# Editing a minibinder against MoaB

Our target was the archaeal molybdenum cofactor biosynthesis protein MoaB.

Target sequence: MSVPEMHKQGAPSKISFAIVIVSDSRYTQFINGELIDDATTPLIKDLIYKNGFTVHSTHYIPDERSEITKKLIQLLSSNVNVILFSGGTGLAKRDVTVETLEPLFEKKIPGFGELLRNLSYEKISSAAMLTRSTAGILKDKIIFCLPGSPDAVKLALEKLILPECGHILKHLK

Starting binder: DEIIKKRLKKAEEEEKKRPGAFELYGGMYALYLKYKGEKEEYKKYKKEIKKYKKEHGYDDFDIDLDDIDVDDFDDFDFGLD

A model of the two together, with the target as the first chain:
Amino acid sequence: MSVPEMHKQGAPSKISFAIVIVSDSRYTQFINGELIDDATTPLIKDLIYKNGFTVHSTHYIPDERSEITKKLIQLLSSNVNVILFSGGTGLAKRDVTVETLEPLFEKKIPGFGELLRNLSYEKISSAAMLTRSTAGILKDKIIFCLPGSPDAVKLALEKLILPECGHILKHLK
Amino acid sequence: DEIIKKRLKKAEEEEKKRPGAFELYGGMYALYLKYKGEKEEYKKYKKEIKKYKKEHGYDDFDIDLDDIDVDDFDDFDFGLD
């Protein structure tokens, strides 16, 4: 097996993702034992597995700074490599994911947000400028703050996150 | 108690660099104590964090760590030297 083939298969199978859905409504459905109206989590899982990566855990939390910070504390204390926060990146008062997480990054990856907005522009035109997606490094983990919509998440994962996460993680070693 | 004060001061220093770091590093040390089975120290540290936050204007929310399952944790060094 060549080094590139071995690298692709070994690296993808070692990389694990945590999926955190930040949504008041989905959190409420979750704690009530209801069927959760969530197309985003199954999409993320499918894309992760199709690329040879693993899912460490999935979570639903409300749009609250305390809950975002609590989940981050929990996941930073685990062996997960990549943490995806989906939701809470808009401009509403309760959209606090970016405000909570971005100041904590040891290094920002500003190109993530720039490229995602560029790619999104072709689908939603000027509305792309309203998204505040970002990414950064904290405690040897990559953290992505993503929109809640399945379409935006798909774009981010297929074009940016899944192609580059292995390379980014290698730099953290 | 001197250890707690040292940890709180270190967390405050991080907060000056990065807003939210006091909550982050304070919470991580509390979880470390819980992971090690240091129940009394965990309770004492949480109480001192809450007191420190109130005294220094960091008291806009509390994080409840009691329901976090620490059995899944790896052995981490959270920079606790």
């Amino acid at each position: 097996m060549s080094v590139p083939e071995m690298h692709k298969q070994g690296a993808p199978s070692k990389i694990s993702f945590a999926i955190v859905i930040v949504s008041d409504s989905r959190y409420t459905q979750f704690i009530n034992g209801e069927l959760i109206d969530d197309a985003t989590t199954p999409l993320i899982k499918d894309l992760i597995y199709k690329n040879g990566f693993t899912v460490h855990s999935t979570h639903y939390i409300p749009d609250e700074r305390s809950e975002i910070t609590k989940k981050l504390i929990q996941l930073l204390s685990s062996n997960v490599n990549v943490i995806l926060f989906s939701g809470g990146t808009g401009l509403a008062k309760r959209d606090v994911t970016v405000e909570t997480l971005e100041p904590l990054f040891e290094k920002k990856i500003p190109g993530f947000g720039e490229l995602l907005r560029n790619l999104s522009y072709e689908k939603i035109s000027s509305a792309a400028m309203l998204t505040r997606s970002t990414a950064g490094i904290l405690k040897d983990k990559i953290i992505f703050c993503l929109p809640g919509s399945p379409d935006a998440v798909k774009l981010a994962l297929e074009k940016l996150i899944l192609p580059e996460c292995g390379h980014i993680l290698k730099h953290l070693k | 108690d001197e250890i707690i004060k040292k940890r709180l001061k270190k967390a405050e220093e991080e907060e000056k660099k990065r807003p939210g770091a006091f909550e982050l590093y304070g919470g991580m040390y509390a979880l470390y104590l819980k992971y090690k089975g240091e129940k009394e120290e965990y309770k004492k540290y949480k109480k001192e964090i809450k007191k420190y936050k109130k005294e220094h204007g960091y008291d806009d929310f509390d994080i409840d760590l009691d329901d976090i399952d620490v059995d899944d944790f790896d052995d981490f060094d959270f920079g606790l030297d």

The structures and binding effects were all predicted, not measured, and may be mistaken.

## The loop beside target Pro103 and Leu104

Let's begin with binder Pro19 to Val. This proline sat in a loop and only grazed target Pro103 and Leu104. The variant ranked far lower than its parent, by which I mean the best design up to that point.

Valine found no lasting contact, and next door, binder Arg18 lost both its packing against target Leu104 and its hydrogen bond to that residue's backbone. Binder Lys17 now met target Pro103, and binder Glu23 formed a salt bridge with target Arg65, although binder Lys53 brought a positive charge near the same arginine. Proline restricts the backbone, so it may have held the loop in a shape that served Arg18.

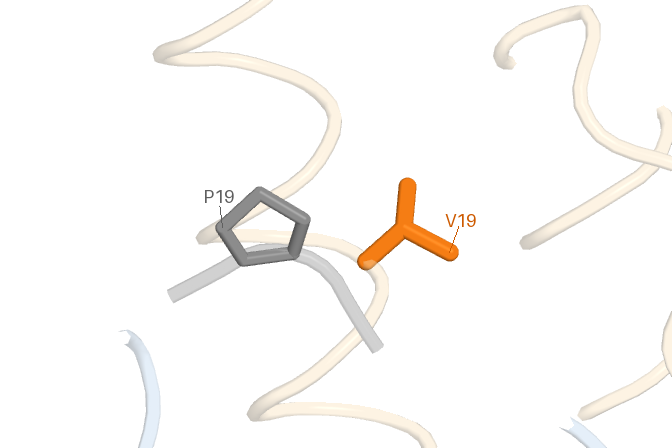
Binder Pro19 to Val, with the old binder laid onto the new pose and no target residue near enough to draw; close-ups show the old side chain in gray, the new in orange and any target residues in blue. These views use one predicted model apiece and draw its polar contacts as dashes; only those that persist from model to model count as bonds in the text.

Back on the starting design, the next edit was binder Arg18 to Val. The arginine lay against target Pro103 and Leu104 and made that hydrogen bond to the Leu104 backbone. This one ranked lower. Valine still touched both residues, but the hydrogen bond was gone. Binder Leu24 also slipped away from target Ile73 and Leu138, while the bridge from binder Glu23 to target Arg65 appeared again. A valine side chain cannot donate a hydrogen bond, which was probably part of the cost, and Arg18 stayed.

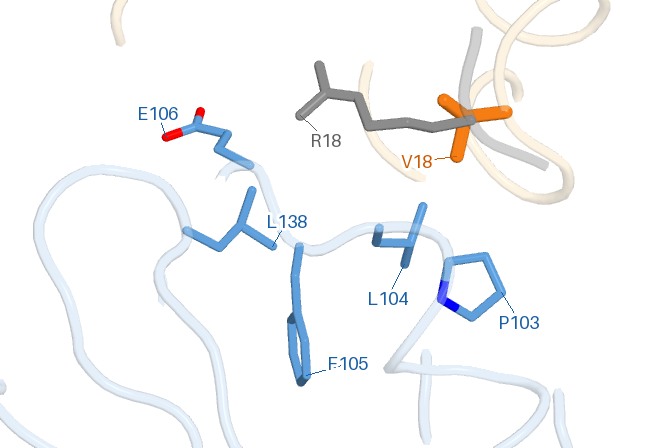
Binder Arg18 to Val, with target Pro103, Leu104, Phe105, Glu106 and Leu138.

## The loop beside target Ser66

Now move along the binder to its long acidic loop, for Asp62 to Glu. The aspartate only brushed target Ser66. The ranking hardly moved, and the edit was not kept. Glutamate brushed Ser66 just as lightly, so a longer side chain with the same charge apparently found nothing new to reach.

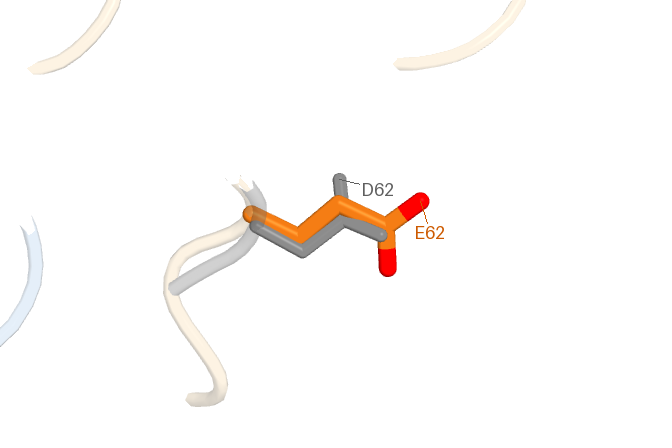
Binder Asp62 to Glu, with no target residue close enough to show.

Beside it came binder Ile63 to Leu, where isoleucine rested against Ser66, Thr69 and Lys70 on a target helix. The variant ranked about level with the parent, which stayed in place. Leucine kept those partners, though elsewhere binder Leu24 lost touch with target Ile73. This spot seemed to accept either branching pattern in a hydrophobic side chain of that size.

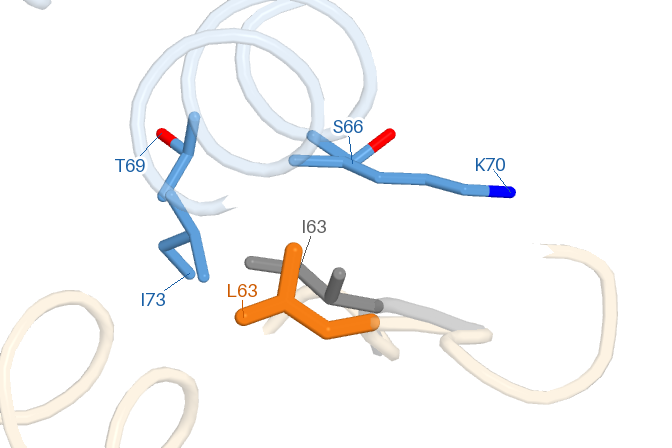
Binder Ile63 to Leu, with target Ser66, Thr69, Lys70 and Ile73.

## The second helix and the surface around target Ile73

In the binder's second helix, the next step took Met28 to Asp. Methionine lay across target Ile73 and Leu76. The result ranked far lower and was dropped. The binder could no longer be placed reliably on the target, so I have no new contacts to describe. The likely trouble was a short, charged side chain facing a hydrophobic surface, with nothing to repay it for shedding water.

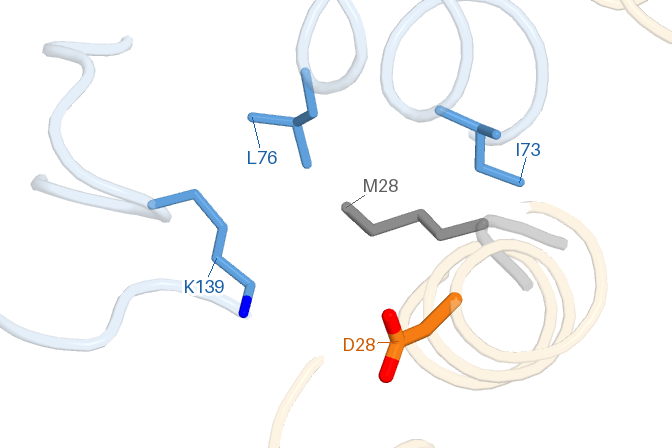
Binder Met28 to Asp, with the variant laid onto the parent's pose beside target Ile73, Leu76 and Lys139.

About a turn along the helix came binder Leu31 to Ala. Leucine also touched target Ile73. Here the design ranked much the same, leaving the parent unchanged. Alanine scarcely reached Ile73, and binder Leu24 lost target Ile73 and Leu138. Meanwhile binder Ile68 picked up Ile73, and binder Asp74 made a backbone hydrogen bond with the backbone of target Ser77. Either the leucine contributed little, or these shifts made up for it.

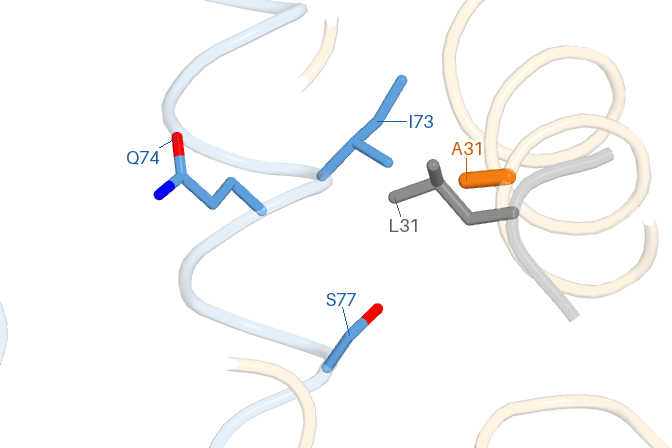
Binder Leu31 to Ala, with target Ile73, Gln74 and Ser77.

What about binder Leu31 to Val, starting from that same contact with target Ile73? Again it was roughly a tie, and leucine remained. Valine held the contact, while the backbone of binder Asp64 lost its hydrogen bond to target Lys70. Taken with the alanine, this suggested that side chain size mattered little at position 31.

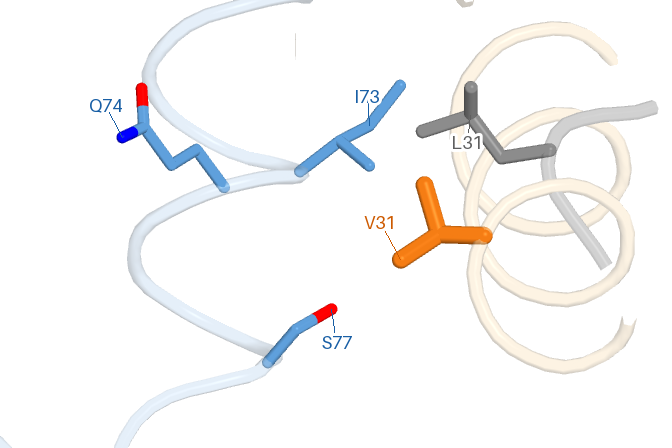
Binder Leu31 to Val, with target Ile73, Gln74 and Ser77.

Then came binder Leu24 to Ile, earlier in the same helix. Leucine spread across a hydrophobic patch of target Leu72, Ile73, Leu76, Leu104 and Leu138. The variant ranked higher and became the parent. Notice that isoleucine kept steady contact only with Leu72 and Leu104. Its shape, branched close to the backbone, may have fitted more comfortably, but the contacts alone did not explain the gain.

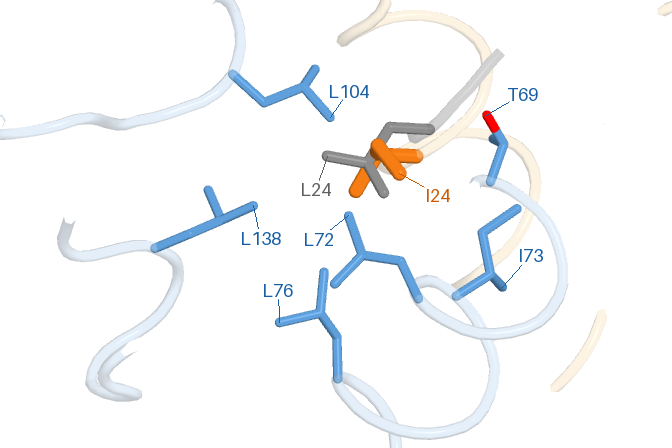
Binder Leu24 to Ile, among target Thr69, Leu72, Ile73, Leu76, Leu104 and Leu138.

## The acidic loop and tail

With Ile24 in place, the next edit was binder Gly79 to Asp, near the end of the chain. Glycine made only glancing contact with Lys139, in a target loop. Aspartate ranked higher, and it was carried forward.

The new residue lay against Lys139, formed a salt bridge with it and hydrogen bonded to it through the binder's backbone. Elsewhere, binder Asp75 settled against target His56, and binder Leu31 left target Ile73. Pairing with the lysine plausibly tethered the tail well enough to outweigh the nearby negative charge of target Asp140.

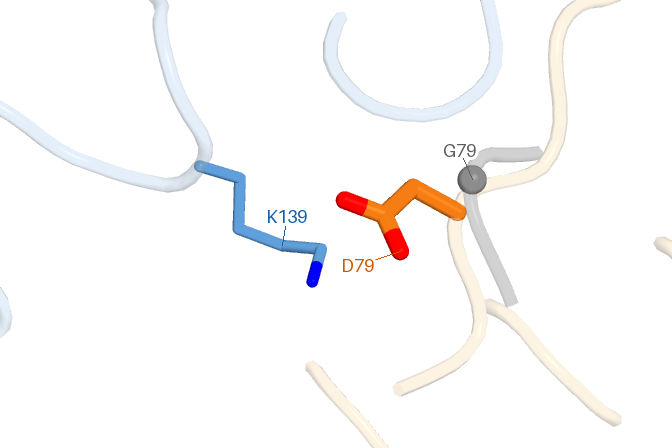
Binder Gly79 to Asp, with target Lys139.

On that new parent, consider binder Asp75 to Glu. This loop aspartate touched target His56 and Asn79, with a hydrogen bond to the histidine and a backbone-to-backbone bond with the asparagine. There was no real change in rank, so aspartate stayed. Glutamate showed just a hydrogen bond to Asn79, which suggested that the more elaborate arrangement was not essential.

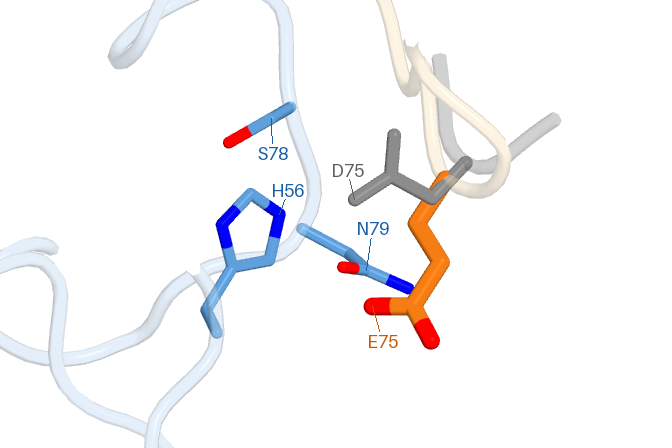
Binder Asp75 to Glu, with target His56, Ser78 and Asn79.

The following step revisited binder position 62, as Asp62 to Asn. Aspartate was still only skimming target Ser66. The variant ranked alongside the parent and did not replace it. Asparagine made the same faint contact. Since neither lengthening the side chain nor removing its charge mattered, this position probably contributed little to the interface.

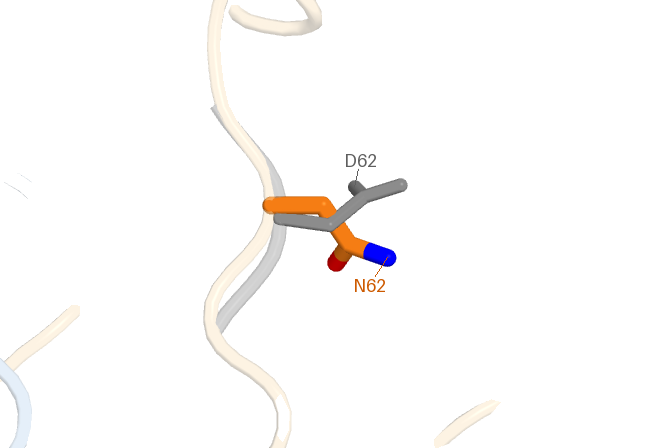
Binder Asp62 to Asn, with no target residue within drawing range.

## The second helix and the loop leading into it

We return to the binder's proline, this time with Pro19 to Leu. As before, it sat at the very edge of contact with target Pro103 and Leu104. Leucine ranked far lower, and no trustworthy placement of the binder emerged. Both valine and leucine offered hydrophobic surface, yet neither could stand in for proline. I would infer that its value lay in shaping the backbone, and the parent retained it.

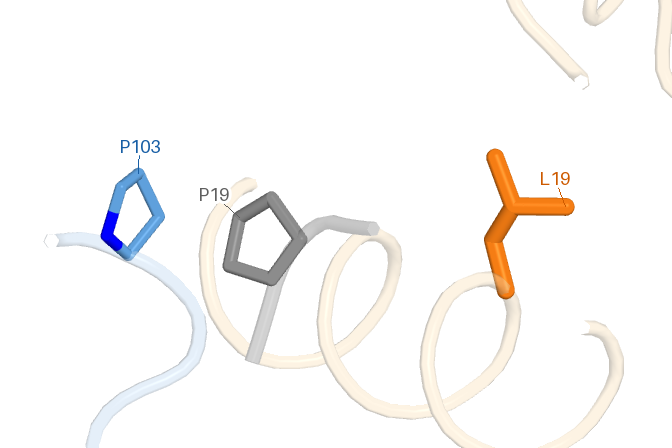
Binder Pro19 to Leu, with the variant laid onto the parent's pose near target Pro103.

Next was binder Ile24 to Phe, where isoleucine nestled against target Leu72 and Leu104. This design ranked much lower, so isoleucine stayed.

Phenylalanine reached target Leu72, Ile73, Leu76, Leu104 and Leu138, just as the original leucine had. Around it, binder Arg18 traded target Glu106 for Pro103, binder Met28 traded target Lys139 for Ile73, binder Tyr25 lost target Lys139, and binder Phe73 gained target Ser77. The bulky ring may have pushed the helix into a less favorable position. At this site, touching more of the target did not mean ranking higher.

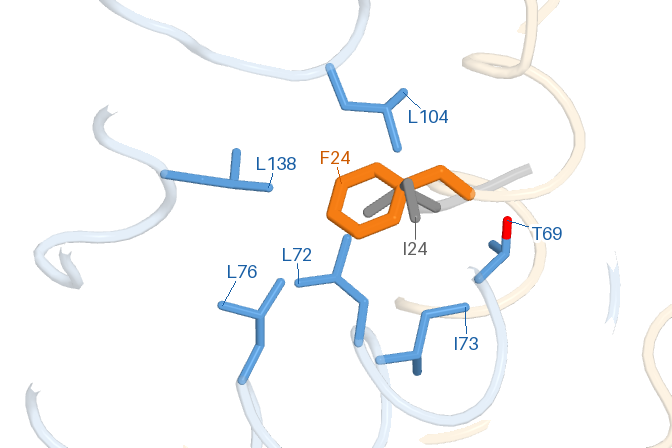
Binder Ile24 to Phe, among target Thr69, Leu72, Ile73, Leu76, Leu104 and Leu138.

Now take binder Gly26 to Val, in the same helix. Glycine had no persistent contact with the target. The edit ranked higher, giving a new parent.

Valine had no persistent contact either, and the differences lay elsewhere. Binder Ile68 met target Ile73, while binder Asp72 and the backbone of binder Asp69 hydrogen bonded to target Gln74. Packing was lost between binder Tyr25 and target Lys139, binder Ile63 and target Ile73, and binder Asp75 and target His56. Replacing a flexible glycine may have steadied the helix and altered how the long loop lay, though that link is an inference.

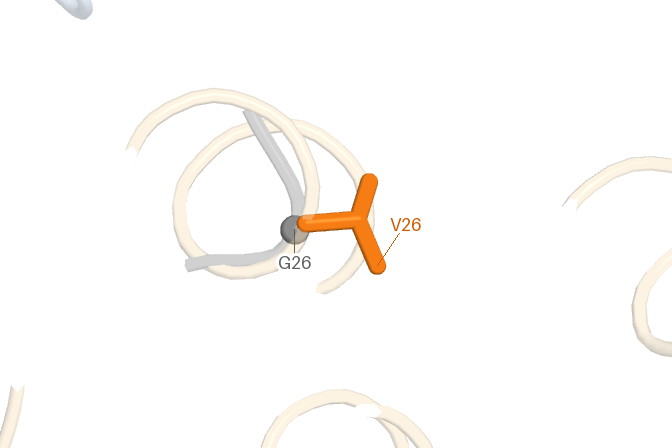
Binder Gly26 to Val, with no target residue near enough to appear.

From that parent came binder Glu23 to Ala, also in the second helix. Glutamate only lightly touched target Thr69 and Ile73. Alanine ranked far lower and was discarded, with no dependable model of the complex. Such faint contacts did not explain so large a drop. Glutamate may have supported the binder's fold or been attracted to target Arg65, although the salt bridges we saw between them arose in lower-ranked variants.

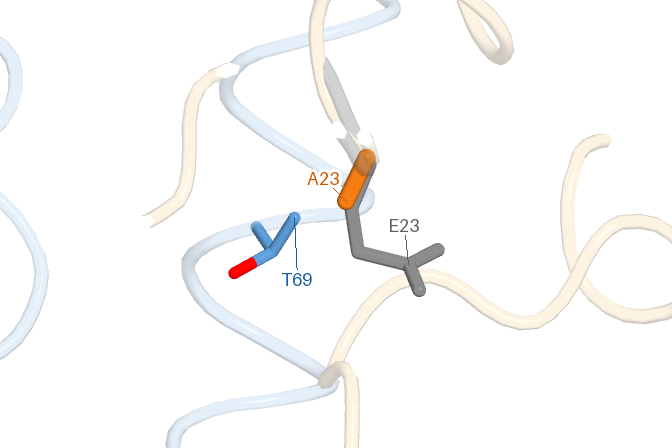
Binder Glu23 to Ala, with the variant laid onto the parent's pose near target Thr69.

## The whole interface

The best design carried Leu24 to Ile, Gly79 to Asp and Gly26 to Val. It ranked far higher than the start, and its interface was predicted with confidence.

Final binder: DEIIKKRLKKAEEEEKKRPGAFEIYVGMYALYLKYKGEKEEYKKYKKEIKKYKKEHGYDDFDIDLDDIDVDDFDDFDFDLD

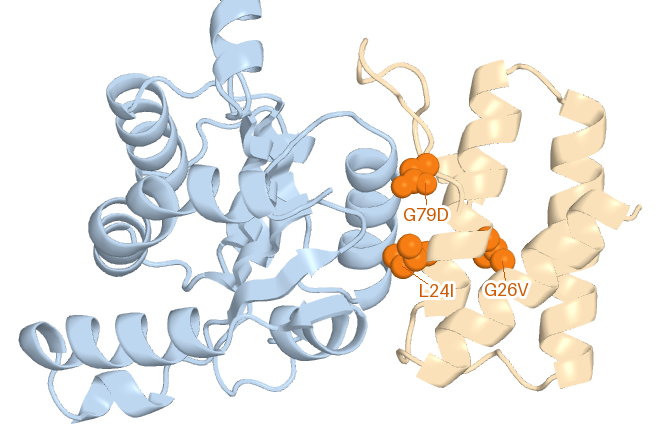
The final complex, with the target in pale blue, the binder in pale orange and the side chains that differ from the start as orange spheres.

So what did this target want from a binder? First, the predictions favored hydrophobic side chains of moderate size on the second helix, with Ile24 against target Leu72 and Leu104, and Met28 against target Leu76 and Lys139. Nearby, they favored binder Arg18 hydrogen bonding to the backbone of target Leu104, proline at 19, glutamate at 23, and valine over glycine at 26.

Second, they favored a long loop mixing hydrophobic and acidic residues. Binder Phe61, Ile63, Ile68, Phe73, Phe76 and Phe78 lined the target helix from Arg65 to Ser77, and binder Asp67 paired with target Lys70, though of these only Ile63 was edited. In the tail, they preferred aspartate to glycine at 79, beside target Lys139. Binder positions 31, 62, 63 and 75 tolerated the modest edits tried.

The predictions argued against aspartate at binder position 28, a bulky ring at 24, valine at 18, and treating Pro19 or Glu23 as expendable merely because they touched so little of the target.